The target is small ribosomal subunit protein eS6.

Target sequence: MAFKIVISEPKSKKAWQIEKDAPSLIGKKIGEKIDGSLIGLSGFTLQITGGSDKEGFPMRYDLDGVARKKALLTKGVGFRGTKKIRKVKYKVKGMRKRKYIRGNTVSDSIIQVNLKVVEGEGDIPVILGIPPKEKKEEPKPEEKPKEEQKPKEEPKKEGE

Starting nanobody sequence: QVQLQESGGGLVQAGGSLRLSCAASGSTSSINWEGWYRQAPGKEREFVAAIFSNGNTYYRDSVKGRFTISRDNAKNTVYLQMNSLKPEDTAVYYCAAEVLRRDYPYAYWGQGTQVTVSS

Here is the predicted structure of the unmutated complex.
């Protein structure tokens, strides 16, 4: 049973994605933990924070079970609780809408499982054999893009 | 605490069969699932098959129809029947189990047994 597994490391604010056969996830709910050795992260403990089913519907913490249901949602996963009037988004307190969501339990119908690190140390992309991730994080805010920096600041020194 | 002991590995010609055993001892009543992983030289350890305490089974796609996992609860032993073996099945096979104690997961691993499939 293969899942797309997204691993988030809160202390570094980084995340990585792998694809693994991980039957140890089946039957577990959002909030439950797994031993990382079962997905190649020996010494780590990870917690399920969410996921998506094969049709793209998100898992929701507060809906028990494996089934997809059309449920009346408040603001949260799968529903933003906003309205758009004249191109302006407003938050509407108490807004509810019926939408399809997936229950909180991992099953064969789930394609993606989101995990966060709760215990463990190590260089996760190295341990998992993930190629170095290209930086796509927001650049240091409010710095000039390097292309608009004056060339005199000698760009080569920036390369270290 | 759970201890796992594999046995049944060996050398076999392609198309042959082997049955691996994994005997569990210790606090086995809290095992959530048991299963098999394998690791070929120079490759990552990969999942092969699992059996859950409720009897549900799961297999890696490349072994479906050739491998069968089963459990003998009286002996606390899980078996992997491997039929129609191919050279690419050559690996060290590890038994694994997950135990949940107060909702905290613990994984236990055996020492591994070598399976070699000659062409």
């Amino acid at each position: 049973m293969a899942f797309k597994i997204v691993i988030s490391e809160p202390k570094s604010k980084k995340a990585w994605q792998i694809e693994k056969d991980a039957p140890s996830l089946i039957g577990k709910k959002i909030g439950e933990k797994i031993d990382g050795s079962l997905i190649g992260l020996s010494g780590f403990t990870l917690q399920i924070t969410g996921g998506s089913d094969k049709e793209g519907f998100p898992m929701r913490y507060d809906l028990d079970g494996v089934a997809r249901k059309k449920a009346l949602l408040t603001k949260g996963v799968g529903f933003r609780g906003t309205k758009k009037i004249r191109k302006v988004k407003y938050k509407v307190k108490g807004m509810r809408k019926r939408k399809y969501i997936r229950g909180n339990t991992v099953s064969d119908s789930i394609i993606q499982v989101n995990l966060k690190v709760v215990e463990g140390e190590g260089d996760i992309p190295v341990i998992l054999g993930i190629p170095p991730k290209e930086k796509k994080e927001e650049p240091k805010p409010e710095e000039k893009p390097k292309e608009e920096q004056k060339p005199k600041e000698e760009p080569k020194k920036e390369g270290e | 605490q759970v201890q796992l002991q594999e046995s049944g590995g060996g050398l076999v010609q392609a198309g042959g069969s082997l049955r691996l055993s994994c005997a569990a001892s210790g606090s086995t009543s809290s095992i959530n699932w048991e299963g098999w992983y394998r690791q070929a030289p120079g490759k990552e350890r990969e999942f092969v098959a699992a059996i859950f305490s409720n009897g549900n089974t799961y297999y890696r796609d490349s072994v479906k129809g050739r491998f069968t996992i089963s459990r003998d609860n009286a002996k606390n032993t899980v078996y992997l029947q491997m039929n129609s073996l191919k050279p690419e099945d050559t690996a060290v096979y590890y038994c694994a189990a997950e135990v949940l104690r107060r909702d905290y997961p613990y994984a236990y691993w055996g020492q591994g047994t070598q399976v070699t499939v000659s062409s």

All structures and binding effects described here are predicted by computer, not measured in a lab.

The first candidate changes tyrosine 104 to leucine in the binder's CDR3 loop (numbering runs sequentially along each chain). The tyrosine hydrogen-bonds to the target's Thr45 and Glu119 and rests against Thr45. With leucine, predicted binding comes out weaker than for the starting design. Leu104 only grazes the target's Lys33, and it probably suffers for lacking the tyrosine's reach and hydroxyl group.

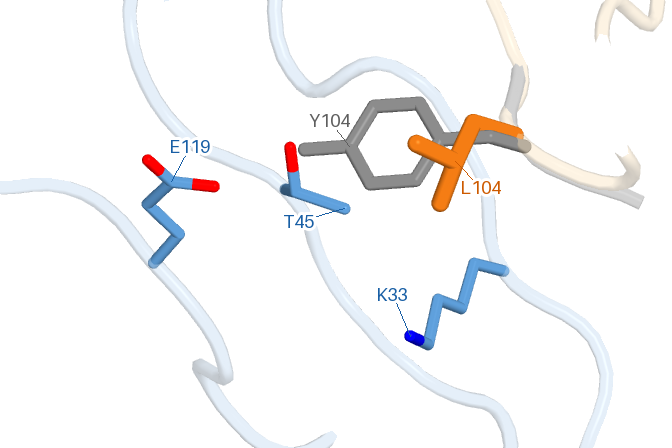
Tyrosine 104 to leucine, with the old side chain in gray, the new one in orange, and target residues Lys33, Thr45 and Glu119 in blue. Here and below, any dashes link polar atoms that lie close in one sampled model; the text follows the consensus of the predictions, so the two can differ.

Also in CDR3, glutamate 98 to aspartate shortens a side chain that forms a salt bridge with the target's Lys28 and leans on Leu38. This variant is expected to bind on par with the starting design, so glutamate stays. Aspartate loses the Leu38 contact but keeps the salt bridge, suggesting that charge matters more than length here.

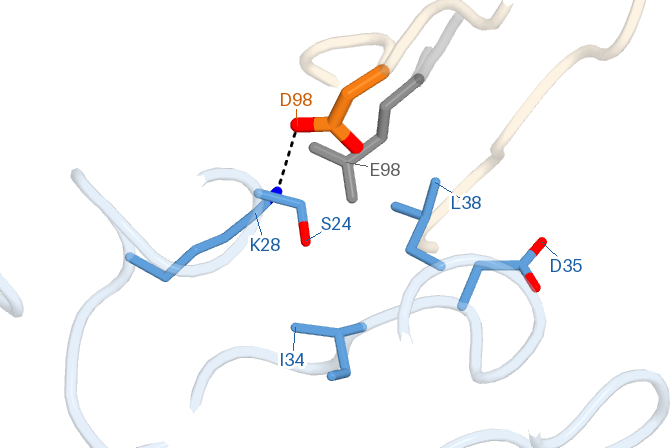
Glutamate 98 to aspartate, near target residues Lys28 and Leu38.

The next candidate pairs two CDR3 edits, leucine 100 to arginine and tyrosine 106 to lysine. The old residues only brush the target's Lys28 and Asp35, respectively. The pair is predicted to strengthen binding, making this the best design so far. Arg100 forms a salt bridge with the target's Glu32, Lys106 scarcely reaches Asp35, and the binder's Tyr58 gains contact with the target's Pro23. The salt bridge is a plausible contributor, but this candidate cannot separate the two edits.

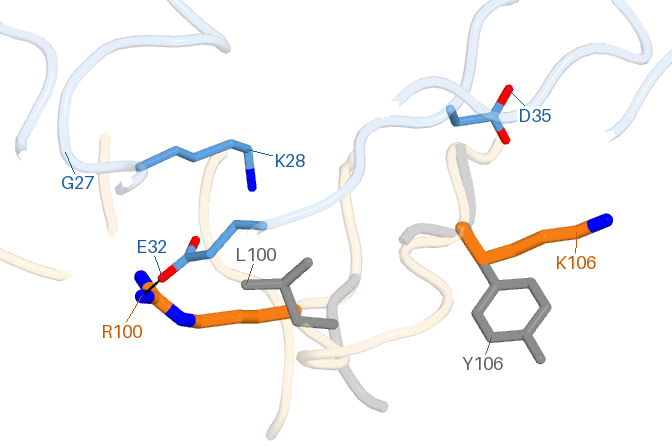
Leucine 100 to arginine and tyrosine 106 to lysine, with target residues Gly27, Lys28, Glu32 and Asp35.

Lysine 106 to serine then replaces the long, positive side chain at the edge of the target's Asp35. In the prediction the change seems to help, and it is carried forward. Serine touches Asp35 just as lightly, so its own contacts do not explain the gain. The binder's Phe52 does settle against the target's Pro23, which may reflect a small adjustment in fit.

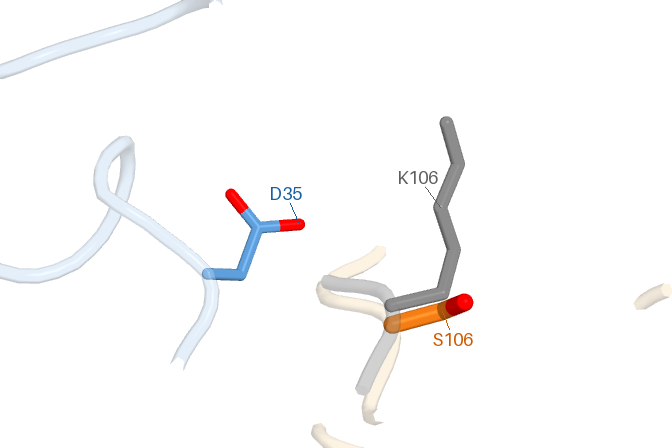
Lysine 106 to serine, beside the target's Asp35.

Alanine 107 to leucine enlarges a CDR3 residue that nestles against the target's Asp35 and Leu38 and hydrogen-bonds to Asp35 through its backbone. The computed verdict is detrimental, and alanine stays. Leucine still touches both residues, but the backbone bond disappears, and the binder's Trp109 loses its hold on the target's Ser37 and Leu38. The bulky, nonpolar side chain probably pushes this patch apart.

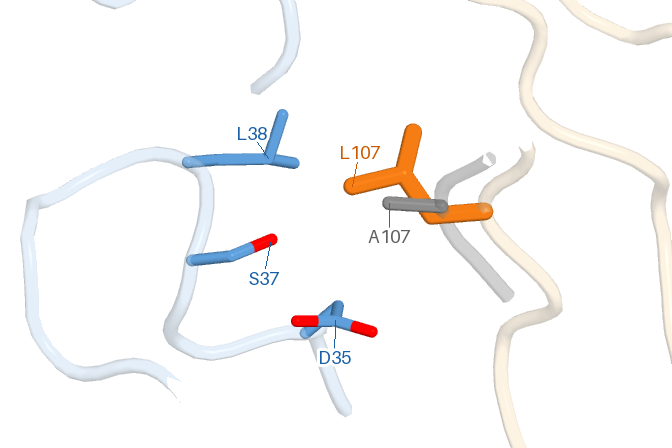
Alanine 107 to leucine, with target residues Asp35, Ser37 and Leu38.

In CDR2, tyrosine 59 to leucine removes a ring that only skims the target's Met1. Swap it, and the binder is expected to bind just like the best design so far. Leucine makes no lasting contact, so there was probably little to lose here. The edit is not kept.

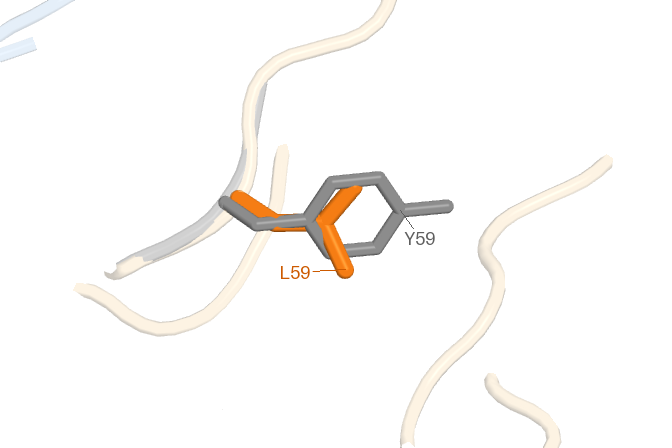
Tyrosine 59 to leucine, with no target residue close enough to draw.

Serine 106 to aspartate puts a negative charge where the binder lightly touches the target's Asp35. With this edit, modelled binding comes out weaker than for the best design so far. The new side chain has no stable contact with the target. Repulsion between the aspartates may contribute, though charge cannot be the whole story, because neutral serine also outperforms positive lysine.

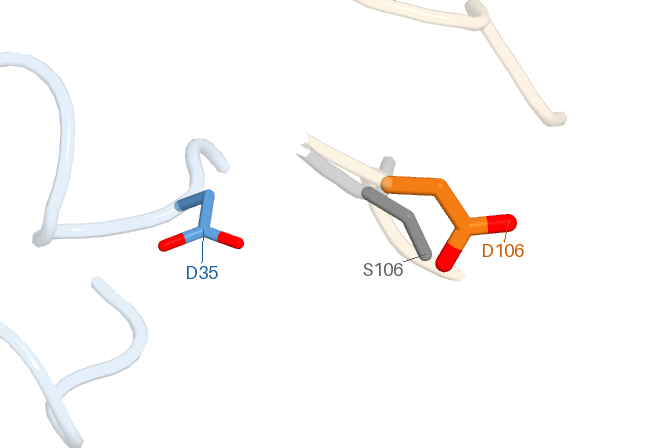
Serine 106 to aspartate, shown with the target's Asp35.

Arginine 100 to leucine restores the starting residue. In the best design so far, the arginine pairs with the target's Glu32 and hydrogen-bonds to the backbone of Gly27, while sitting near the similarly charged Lys28. The leucine variant is predicted to show weaker binding. Leucine manages only a glancing touch on Lys28. This edit isolates position 100 and suggests that arginine's polar contacts outweigh any repulsion, so Arg100 stays.

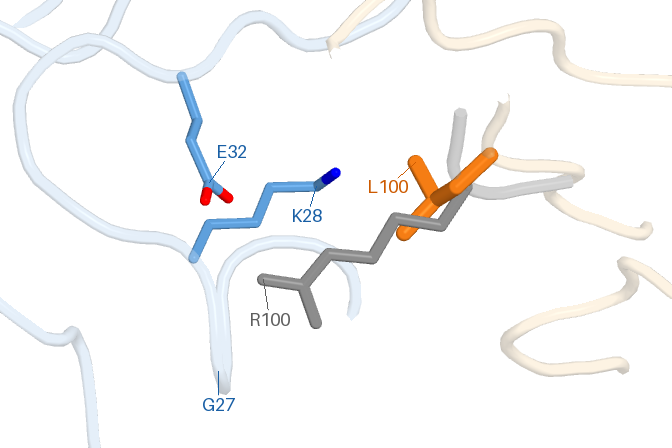
Arginine 100 to leucine, with target residues Gly27, Lys28 and Glu32.

In CDR1, tryptophan 33 to phenylalanine trims a large ring that lies against the target's Ser24 and Leu38. The edit strengthens predicted binding and joins the best design so far. Phenylalanine sits against Pro23 and Ser24 on a target helix, while the binder's Tyr37 now presses on the target's Leu38. The smaller ring may let these surfaces fit together more closely.

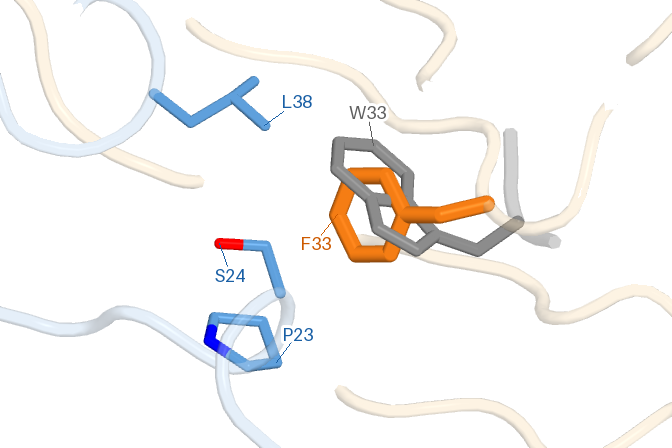
Tryptophan 33 to phenylalanine, with target residues Pro23, Ser24 and Leu38.

Two CDR3 edits come together next: arginine 102 to proline and alanine 107 to aspartate. Arg102 shares a backbone-to-backbone hydrogen bond with the target's Lys33, and Ala107 sits against the target's Asp35 and Leu38. The combination seems to do nothing for predicted binding, and neither edit is kept. Proline loses the bond to Lys33. Aspartate keeps alanine's contacts and adds hydrogen bonds to the target's Ser37 and Leu38 backbone, but brings its charge close to Asp35. Gains and losses may cancel.

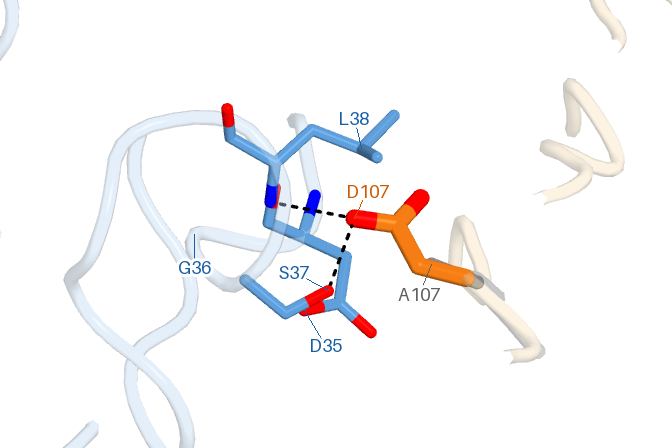
Alanine 107 to aspartate, with target residues Asp35, Gly36, Ser37 and Leu38.

Proline 105 to glutamine alters a CDR3 residue resting on Lys33 and Ile34 in a target strand. The computed verdict is inconsequential, so proline stays. Glutamine touches the target's Lys28, hydrogen-bonds to Glu32, and pairs its backbone with those of Lys33 and Asp35. Neighboring binder residues gain contacts too, but Arg100 and Arg102 lose some of theirs. The loop appears to trade one grip for a comparable one.

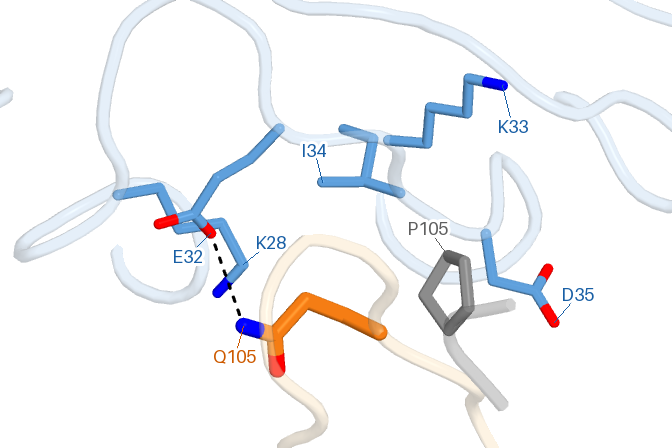
Proline 105 to glutamine, with target residues Lys28, Glu32, Lys33, Ile34 and Asp35.

Phenylalanine 52 to tryptophan enlarges a CDR2 ring that now only grazes the target's Pro23, Ser24 and Ile26. Swap in tryptophan, and the binder is predicted to end up weaker, so the edit is dropped. The new ring lies against Pro23, but the binder's Arg100 loses contact with the target's Gly27 and Lys28, and its Arg102 loses the bond to the target's Lys33. Extra bulk in one loop may unseat another.

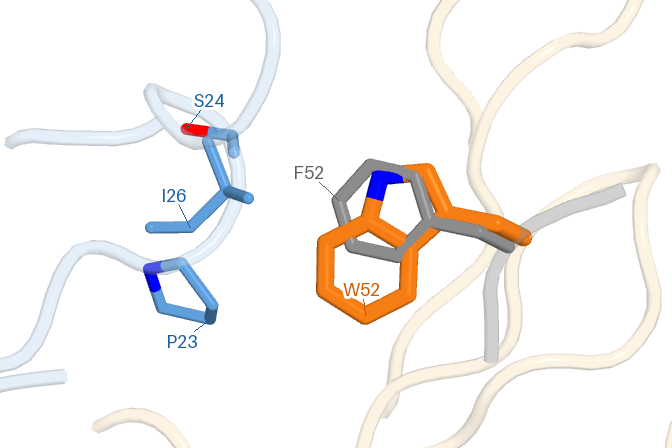
Phenylalanine 52 to tryptophan, with target residues Pro23, Ser24 and Ile26.

Another candidate combines phenylalanine 33 to methionine in CDR1 with aspartate 103 to serine in CDR3. The ring contacts the target's Pro23 and Ser24, while the aspartate hardly reaches Lys33. With both edits, predicted binding comes out about equal to the best design so far, and neither is adopted. Methionine keeps the Ser24 contact, serine remains peripheral, and the binder's Arg102 loses its backbone bond. Position 33 may tolerate a flexible nonpolar side chain, though the paired edit leaves that uncertain.

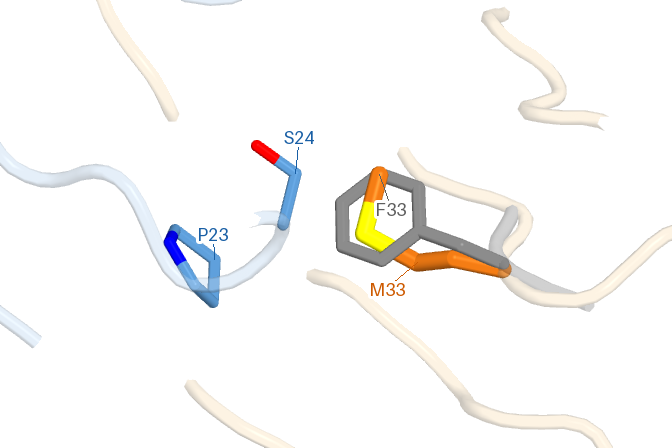
Phenylalanine 33 to methionine, with target residues Pro23 and Ser24.

Tyrosine 58 to phenylalanine removes the hydroxyl from a CDR2 ring lying against the target's Pro23 and Ile26. This variant is expected to bind on par with the best design so far, and tyrosine is retained. Phenylalanine preserves both contacts, suggesting that the ring does the work on this nonpolar patch.

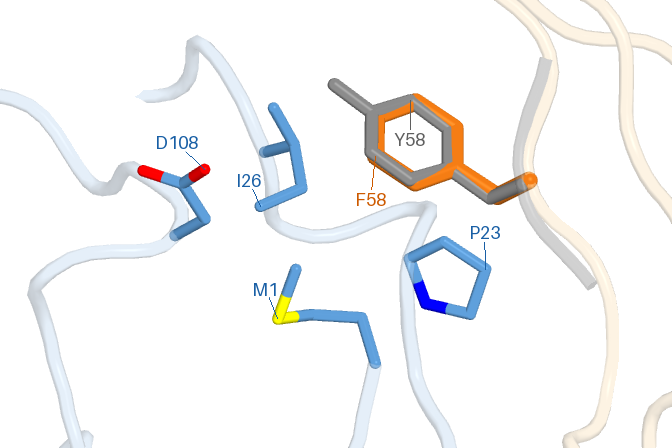
Tyrosine 58 to phenylalanine, near target residues Pro23 and Ile26.

Tyrosine 58 to aspartate comes together with serine 106 to histidine, replacing both the ring on the target's Pro23 and Ile26 and the small residue near Asp35. These edits are predicted to weaken binding greatly. Neither new residue holds a contact, the binder shifts on the target, and its Arg100 and Arg102 lose their hydrogen bonds to the target's backbone. Putting a charge against a nonpolar patch is a plausible cause, but the histidine may share the blame.

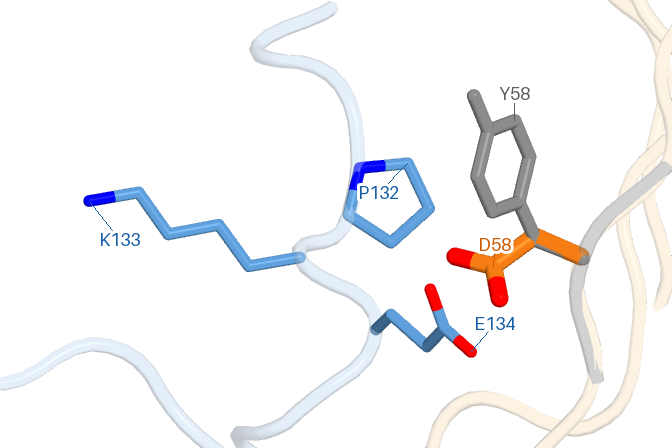
Tyrosine 58 to aspartate, with the old binder laid onto the new pose and target residues Pro132, Lys133 and Glu134 drawn.

The best design overall differs from the start by tryptophan 33 to phenylalanine, leucine 100 to arginine and tyrosine 106 to serine. It is predicted to bind far better than the starting design, and its interface is modelled with confidence.

Final sequence: QVQLQESGGGLVQAGGSLRLSCAASGSTSSINFEGWYRQAPGKEREFVAAIFSNGNTYYRDSVKGRFTISRDNAKNTVYLQMNSLKPEDTAVYYCAAEVRRRDYPSAYWGQGTQVTVSS

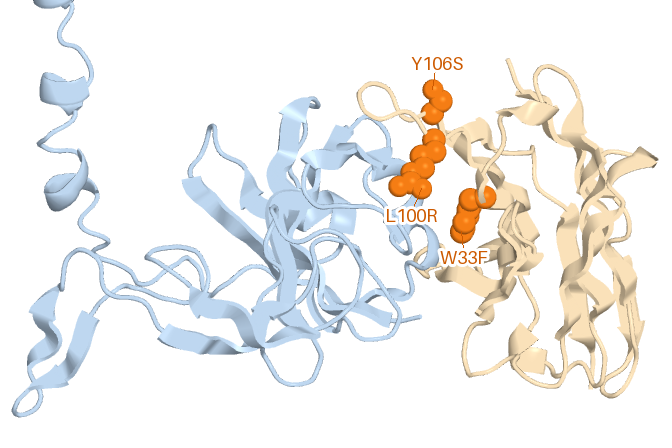
The whole final complex, with the target in pale blue, the binder in pale orange, and side chains that differ from the start as orange spheres.

Against this target, the predictions favor nonpolar packing around Pro23, Ile26 and Leu38, supported by complementary charges. On the binder, that means phenylalanine rather than tryptophan at positions 33 and 52, and tyrosine or phenylalanine at 58. In CDR3, they favor an acidic residue at 98 for the target's Lys28, arginine at 100 for its Glu32 and Gly27, and backbone hydrogen bonds along its Lys33 to Asp35 strand. Tyrosine suits binder position 104, small neutral serine suits 106, and alanine is enough at 107.

The framework also contributes in the model, although these positions are never varied. The binder's Tyr37 and Trp109 meet the target's Leu38, its Phe47 covers the target's Asp21 and Pro23, and its Glu44 pairs with the target's Lys20.

The predictions argue against leucine at binder positions 100, 104 or 107, aspartate at 106, and especially aspartate at 58 combined with histidine at 106. They also suggest that a new contact is worth little if it costs the binder its grip somewhere else.